Engineer: The target is a MaoC family dehydratase N-terminal domain-containing protein from Burkholderiales, possibly just one domain of it: MIDRKHIGYAPPATVWTLEKGRIAFFAKVIGLTDPIHTDEAAAKAAGYRGVVAPPTFIFGAESDAGVSMKMIQDFGIDLGKVLHGEQRFEFHAPACAGDTLRIETRVTDIYEKKGGLLEFVVREAKVTNQLGEHVADMRGVIVVRHG

The starting design is a 94-residue minibinder: GFFDNFFLIEDLAYYPAYFLQKLAEKFADSDPEKAEEVSKVLELLKEPYNNPKTHYIITARLDEDGNVKFSVKNAKTGEEGEVTVPIEDVLELQ

The two are predicted to dock like this:
């Protein structure tokens, strides 16, 4: 059983700079064709600071920092029992190439269902940029199955 | 085991348009009504990608019945859509 003392666990904030090459590649991979994702002149003509990240691109910062895997290790969770049960994004402002994001993540809840056969770890992240704008909120729930 | 696939929801959340497009293609012949349902949610999903200044909520979730639920909500207008597919149909896309 996961110790509820881990509620409030917060790794160091991730600082992540958006690079236009990664944005363009991600846009290509997911089939986006609008030039705002690949062409800086087009993005600036549309009123953006630079090449525009597709919204879910910023989730890549979590992968780069290994936030989920580190939490699983730190909590002593058997990886063989874990699945990612939910991911939620709330997008408030665009992220563009050259932006530096600050991503503050913490575990906000640990609870169980089915008499402890399912345990849930909720983490929430607030994403802000170099201008102090609130870019996004991210919420992830991992599920630990004991059955 | 596929019930324990840690990365399935993560991949869906990261690449939702890709997965929804592939699901619509998968259902096109076998369940055209489901394909249309998926396509409507995909259309709603495109708005945040085409108009990044708009406030959006995107959720991908695996429920207790073994279904994947994917939803999009435009927080400005309240317009929303949701589609539910068995996890097996998502796993077959991998």
């Amino acid at each position: 059983m996961i110790d509820r003392k881990h509620i409030g666990y917060a790794p160091p904030a991730t600082v992540w700079t958006l690079e236009k090459g990664r944005i363009a590649f991600f846009a290509k991979v997911i089939g986006l064709t609008d030039p705002i994702h690949t062409d800086e002149a087009a993005a600036k003509a549309a009123g953006y600071r630079g090449v525009v990240a597709p919204p879910t691109f910023i989730f890549g910062a979590e992968s780069d920092a290994g936030v989920s895997m580190k939490m699983i290790q730190d909590f002593g969770i058997d990886l063989g029992k874990v699945l990612h049960g939910e991911q939620r994004f709330e997008f408030h402002a665009p992220a563009c190439a050259g932006d530096t994001l600050r991503i503050e993540t913490r575990v906000t809840d640990i609870y169980e269902k089915k008499g402890g056969l399912l345990e849930f770890v909720v983490r929430e992240a607030k994403v802000t940029n170099q201008l102090g704008e609130h870019v996004a909120d991210m919420r992830g729930v991992i599920v630990v199955r004991h059955g | 085991g596929f019930f324990d696939n840690f990365f399935l929801i993560e991949d869906l959340a990261y690449y939702p348009a890709y997965f929804l497009q592939k699901l619509a293609e998968k259902f096109a012949d076998s369940d055209p009504e489901k394909a249309e349902e998926v396509s409507k949610v995909l259309e709603l999903l495109k708005e945040p990608y085409n108009n990044p200044k708009t406030h959006y909520i995107i959720t991908a979730r695996l429920d207790e019945d073994g279904n994947v639920k994917f939803s999009v909500k435009n927080a400005k207008t309240g317009e929303e859509g949701e589609v539910t597919v068995p996890i097996e149909d998502v796993l077959e896309l991998q």

How does it sit?

Analyst: All structures and binding changes here are computed, and none is confirmed by measurement. The binder's first strand pairs with a target strand, forming backbone hydrogen bonds from binder Tyr56, Ile58, Ala60 and Leu62 to target Phe91, Phe89, Gln87 and Gly85. In the binder's first helix, Ile9 and Glu10 meet target His84, while Tyr14 nestles among target Phe26, Thr56, Phe57, Phe59 and Gly60. Binder Tyr49, in the third helix, covers target Ile30, Leu32, Pro54 and Pro55.

Engineer: Quick question: does T59S make the binder bind better?

Analyst: No, predicted binding stays about the same. This strand residue touches target Arg88 as either threonine or serine, so the methyl group seems dispensable. The starting design remains the incumbent.

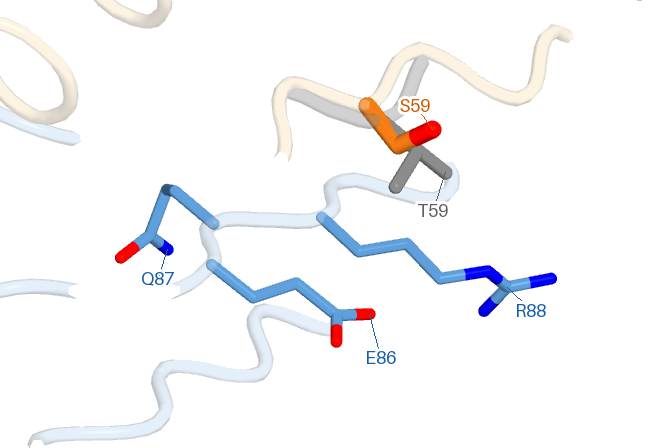
T59S near target Glu86, Gln87 and Arg88, with the old side chain gray, the new one orange and target residues blue. Here and below, any dashes link polar atoms that lie close in one sampled model; the description keeps to bonds found in a majority of the models.

Engineer: True or false: Y49F+Y56F strengthens binding.

Analyst: True, predicted binding improves, and this variant becomes the incumbent. Both replacements remove a hydroxyl. Binder Phe49 gives up hydrogen bonds to target His37 and Thr56 but still covers the hydrophobic patch. Binder Phe56 keeps its backbone pairing and adds side-chain contact with target Pro55 and Phe91. Plain rings plausibly suit these nonpolar surfaces, though this variant cannot apportion the credit.

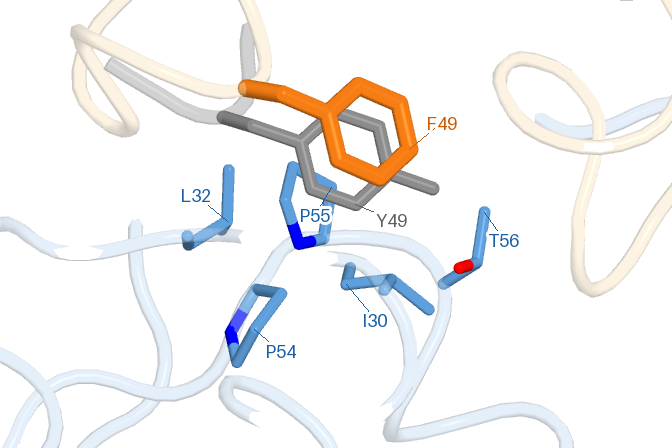
Y49F with target Ile30, Leu32, Pro54, Pro55 and Thr56.

Engineer: Give a verdict on K53R: tighter, looser or the same?

Analyst: The same, as modelled. The binder's loop lysine lies against target Tyr48 and Pro94. Arginine leaves Pro94 and hydrogen-bonds to target Tyr48 and the Ala46 backbone. Such bonds compete with water, which may explain the even trade. Lysine stays.

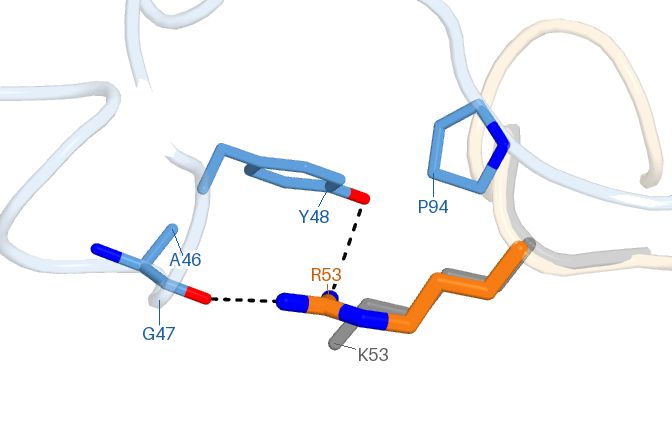
K53R with target Ala46, Gly47, Tyr48 and Pro94.

Engineer: Assume F56W+E64R is introduced. Is binding predicted to drop?

Analyst: Yes, it is predicted to drop, so the incumbent stands. Binder Trp56 keeps the backbone pairing but loses side-chain contact with target Pro55 and Phe91, perhaps through its bulk. At binder loop position 64, arginine breaks the salt bridge to target Lys113 and puts positive charge near lysines. Either replacement could be responsible.

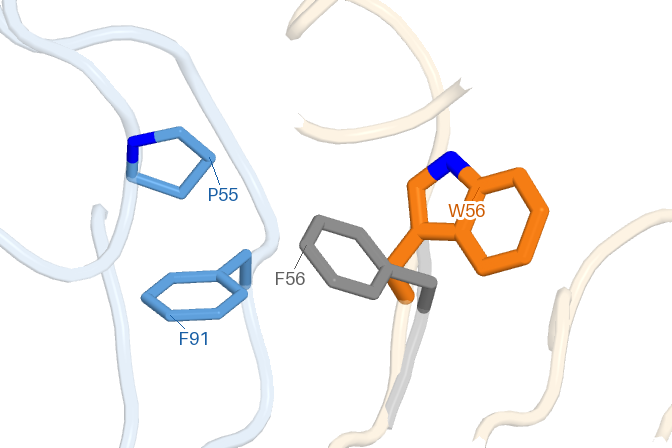
F56W with target Pro55 and Phe91.

Engineer: How should I57V+E64I rank against the incumbent?

Analyst: Level in predicted binding, and it is not kept. On the binder's strand, Val57 reaches target Arg88 and Glu90 as isoleucine does. Binder Ile64 only grazes target Lys114 and Leu118. The salt bridge to target Lys113 disappears without a net penalty, which suggests it is not essential.

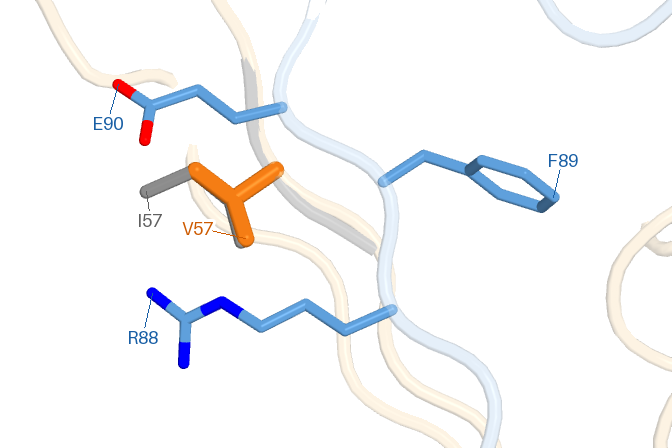
I57V with target Arg88, Phe89 and Glu90.

Engineer: Does P48S+F56N bind the target better?

Analyst: No, computed binding is about the same, and the incumbent stays. Binder Asn56 retains the backbone bond to target Phe91 but loses the ring's contacts. Ser48, in the binder's third helix, drops proline's faint contact with target Pro55. Meanwhile binder Ala17 reaches target Ile30 and binder Asn50 reaches target Asp34, so gains may offset losses.

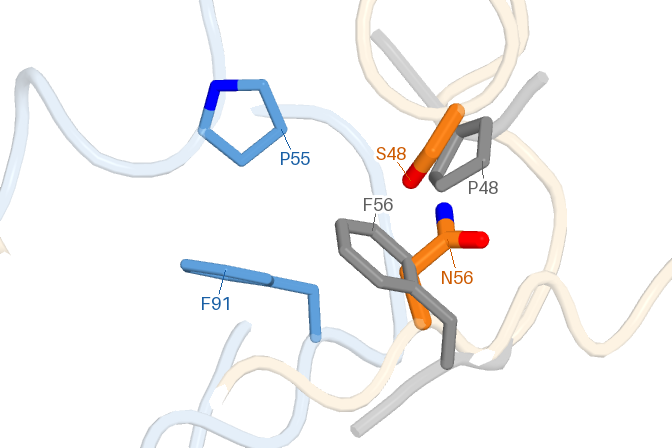
F56N and P48S with target Pro55 and Phe91.

Engineer: True or false: P52G strengthens binding.

Analyst: False; predicted binding is essentially unchanged, so proline stays. It rests on target Ile36 and Val52, whereas glycine merely brushes target Ile36 and Tyr48. The loop seems to resettle: binder Lys53 loses its contacts, while binder Thr54 finds target His92 and Ala93.

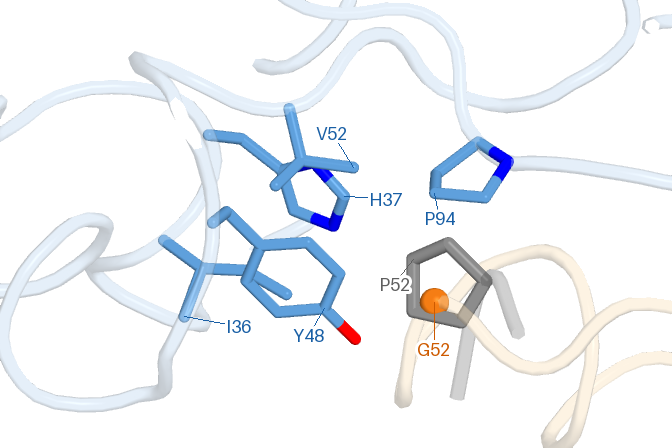
P52G with target Ile36, His37, Tyr48, Val52 and Pro94.

Engineer: Your verdict on E10G+A17P: tighter, looser or the same?

Analyst: Tighter, by prediction, and both replacements join the incumbent. Binder Glu10 lies against target Phe59 and His84; glycine instead makes a backbone hydrogen bond to that histidine. In the binder's second helix, Pro17 lightly touches target Ile30, where alanine has no steady contact. Removing a charge beside an aromatic ring may help, as may stiffening the start of a helix, but neither effect is isolated.

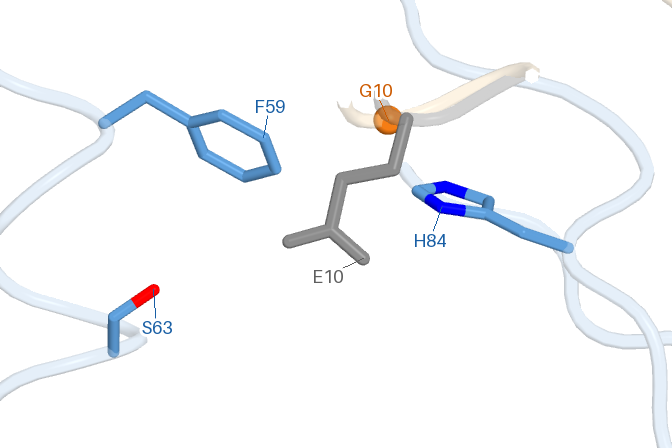
E10G with target Phe59, Ser63 and His84.

Engineer: Suppose N50W+I57N is introduced. Is binding predicted to drop?

Analyst: Yes, a large drop is predicted, and the variant is discarded. Binder Asn50 skims the edge of the hydrophobic patch, near target Asp34 and His37. Tryptophan moves onto target Ile30, Leu32 and Pro55, and binder Phe49 loses contact with that leucine, suggesting the rings compete. Binder Asn57 also loses target Arg88 and is less suited to a strand than isoleucine, so both replacements are suspects.

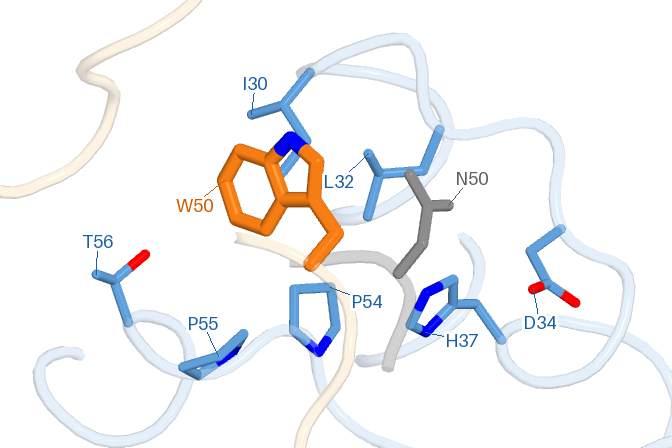
N50W with target Ile30, Leu32, Asp34, His37, Pro54, Pro55 and Thr56.

Engineer: Where does D29K rank against the incumbent?

Analyst: Level, in the prediction. This residue in the binder's second helix has no steady target contact with either charge, which probably explains the indifference. Aspartate stays.

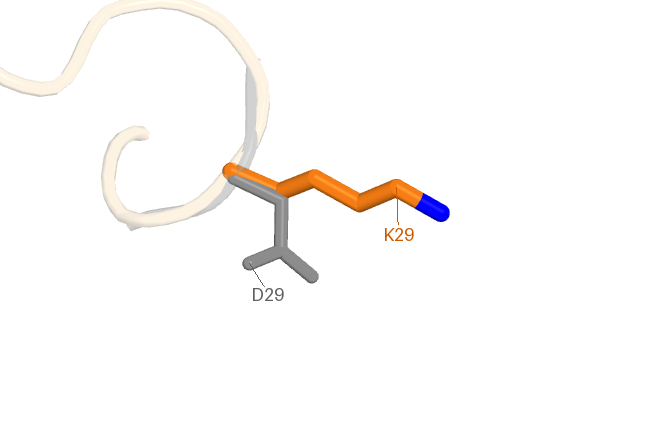
D29K, with no target residue close enough to be drawn.

Engineer: Quick question: does F49E improve binding?

Analyst: No, it is predicted to bind far worse. Binder Phe49 covers target Ile30, Leu32, Pro54, Pro55 and Thr56, and glutamate holds on to none of them. A carboxylate is costly to pull out of water and finds no countercharge on that patch. Since it is the sole replacement, this points to Phe49 as an anchor, and it stays.

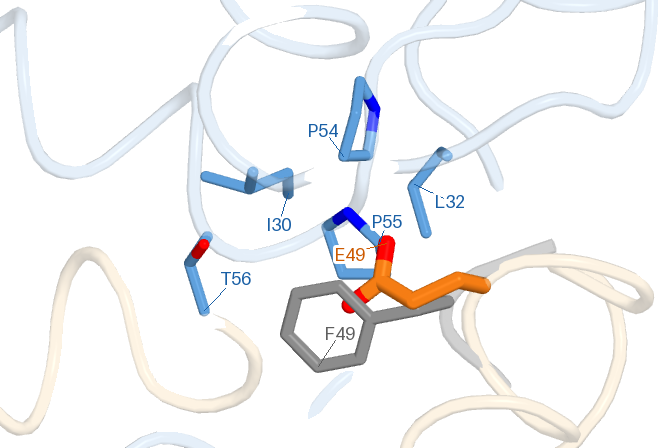
F49E with target Ile30, Leu32, Pro54, Pro55 and Thr56.

Engineer: True or false: K53R+I58V strengthens binding.

Analyst: False; modelled binding is essentially unchanged, and neither is adopted. Binder Arg53 again hydrogen-bonds to target Ala46 and Tyr48 without evident benefit. Binder Val58 preserves the backbone pairing with target Phe89, as befits another branched, strand-friendly residue.

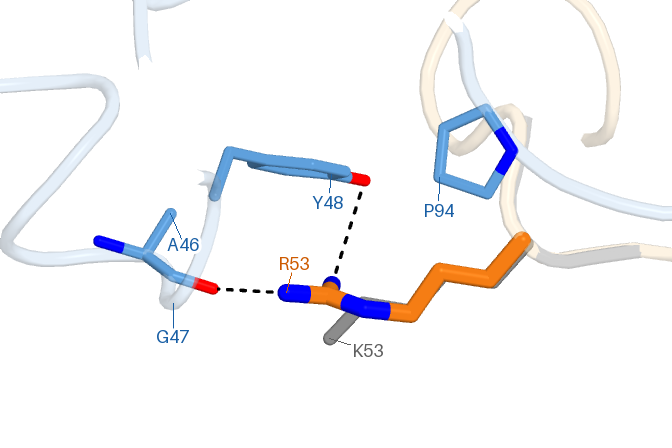
K53R with target Ala46, Gly47, Tyr48 and Pro94.

Engineer: And P48K: tighter, looser or the same?

Analyst: Tighter, as computed, making this the new incumbent. Proline only grazes target Pro55, and lysine has no steady target contact, so direct contacts do not explain the gain. Nearby, binder Asn50 now meets target Asp34 and hydrogen-bonds to target His37. Removing proline may let the third helix settle differently. The earlier serine variant also gains the Asp34 contact, and its accompanying F56N could mask a benefit.

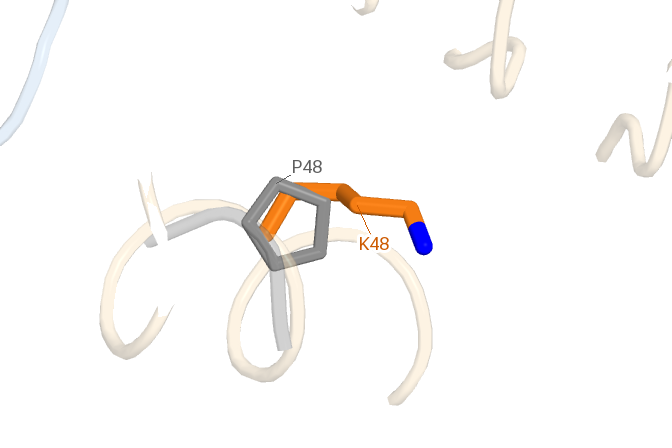
P48K, with no target residue near enough to be drawn.

Engineer: Assume F49T+I58T is introduced. Is binding predicted to drop?

Analyst: Yes, predicted to drop, so the incumbent holds. Binder Thr49 reaches only target Leu32 and Pro55, leaving much of the patch uncovered. Binder Thr58 keeps its backbone bond but loses side-chain contact with target Phe89 and Phe91. Both put smaller, more polar groups against nonpolar surfaces, and both may contribute.

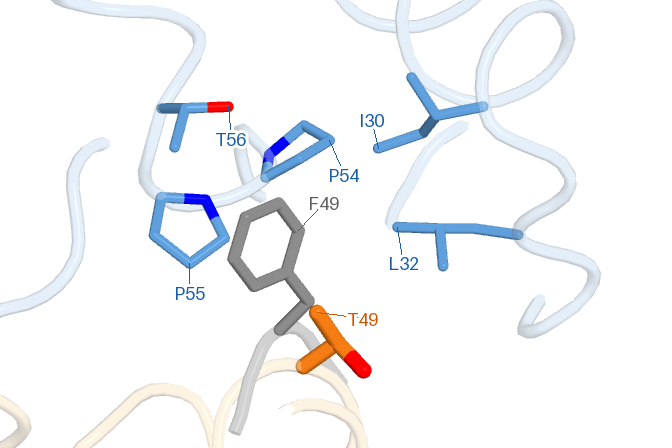
F49T with target Ile30, Leu32, Pro54, Pro55 and Thr56.

Engineer: How should F6D rank against the incumbent?

Analyst: Level in the computed ranking, so phenylalanine stays. In the binder's opening loop, its ring lies on target Met69, Val82 and Leu83. Aspartate loses those contacts but keeps the backbone bond to target His84, while binder Leu62 picks up target Leu83. The backbone may matter more than the ring here.

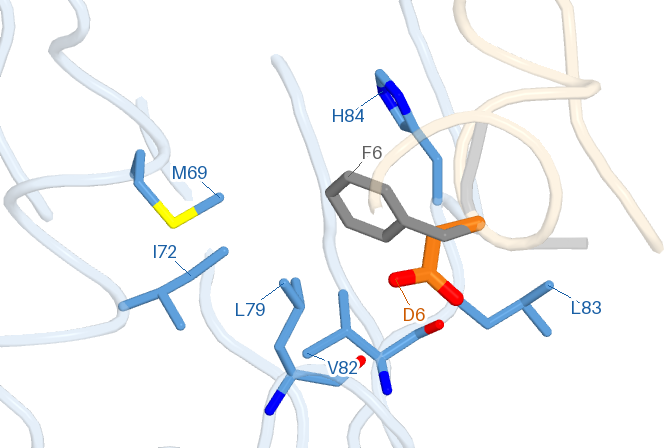
F6D with target Met69, Ile72, Leu79, Val82, Leu83 and His84.

Engineer: Does F56Y make the binder bind better?

Analyst: No, it is predicted to bind worse, and Phe56 stays. Binder Tyr56 keeps the backbone pairing and the contacts with target Pro55 and Phe91, so the contacts do not explain the loss. An unpartnered hydroxyl in a snug site is one possibility. This does suggest that Y56F contributes to the earlier joint gain.

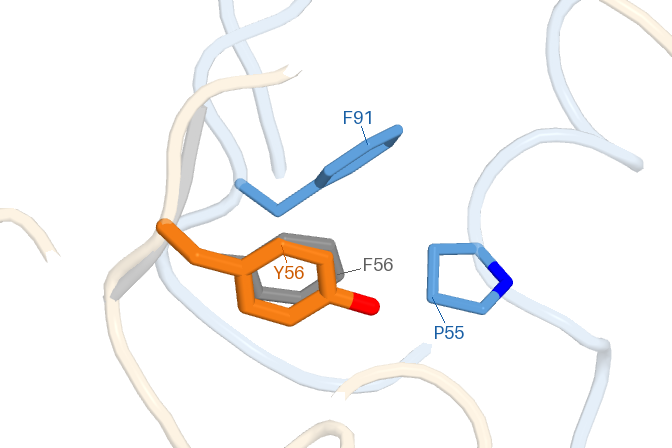
F56Y with target Pro55 and Phe91.

Engineer: True or false: I58V alone strengthens binding.

Analyst: False; predicted binding is essentially unchanged, and isoleucine remains. Binder Val58 keeps both the backbone bond and the contacts with target Phe89 and Phe91. A slightly shorter hydrophobic side chain apparently suffices.

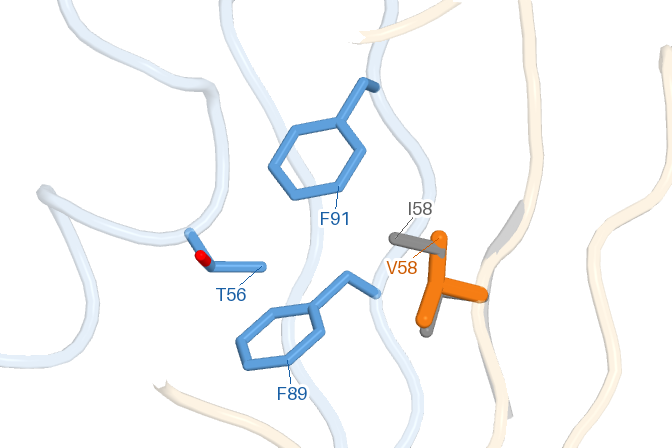
I58V with target Thr56, Phe89 and Phe91.

Engineer: Give a verdict on I9F+Y15F: tighter, looser or the same?

Analyst: Looser, by prediction, so it is not kept. Binder Ile9 lies along target His84, Gly85 and Glu86, but phenylalanine touches only the histidine, and binder Phe6 loses its backbone bond there. Binder Phe15, in a loop, keeps target Phe26 and Ile30 and adds target Val29. The lost contacts suggest a poor fit at position 9, though the replacements are not separated.

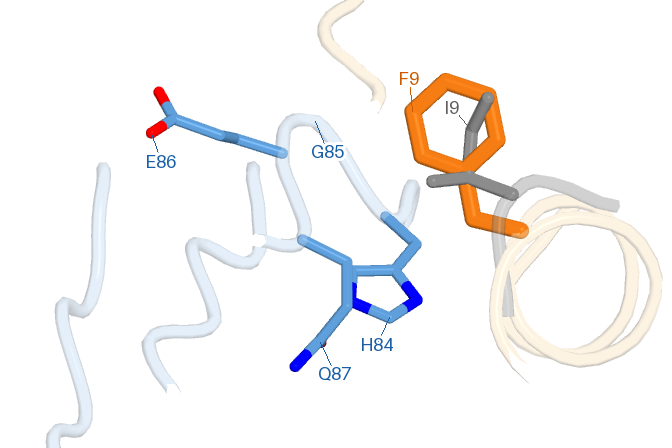
I9F with target His84, Gly85, Glu86 and Gln87.

Engineer: Which design comes out best overall?

Analyst: The one carrying E10G+A17P+P48K+Y49F+Y56F. It is predicted to bind far better than the starting design, with a confidently modelled interface. Its sequence is: GFFDNFFLIGDLAYYPPYFLQKLAEKFADSDPEKAEEVSKVLELLKEKFNNPKTHFIITARLDEDGNVKFSVKNAKTGEEGEVTVPIEDVLELQ

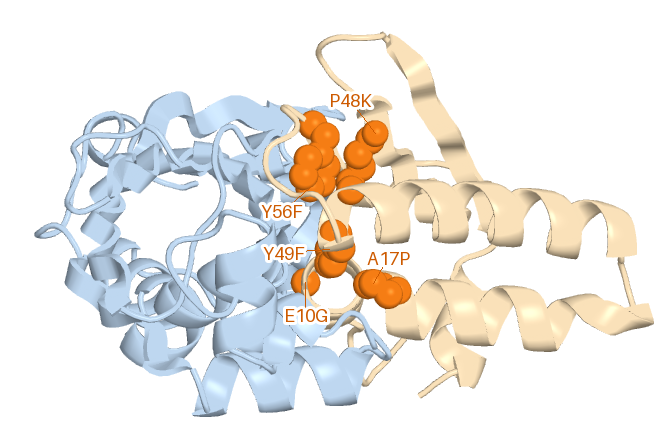
The whole final complex, with the target pale blue, the binder pale orange and side chains that differ from the start as orange spheres.

Engineer: So what does this target want from a binder?

Analyst: The predictions favor a strand paired with target Gly85 through Phe91, flanked by well-fitted hydrophobic side chains. At binder position 49, they favor phenylalanine over the target's Ile30, Leu32 and Pro55 patch. At binder 56, phenylalanine beats tyrosine beside target Pro55 and Phe91, and at 58 either isoleucine or valine serves. Binder Tyr14 sits among the target's aromatic rings in both the starting and final designs, though it is never varied.

They also favor binder Gly10 and Pro17 as a pair, lysine over proline at 48, and keeping Ile9 and Asn50. Binder positions 6, 29, 52, 53 and 59 tolerate the replacements tried, and extra hydrogen bonds from 53 bring no predicted gain.

The clearest thing to avoid is an acidic side chain at binder 49. On weaker evidence, from paired replacements, the predictions also discourage threonine at 49 and 58, asparagine at 57, arginine at 64, and bulkier rings at 9, 50 and 56.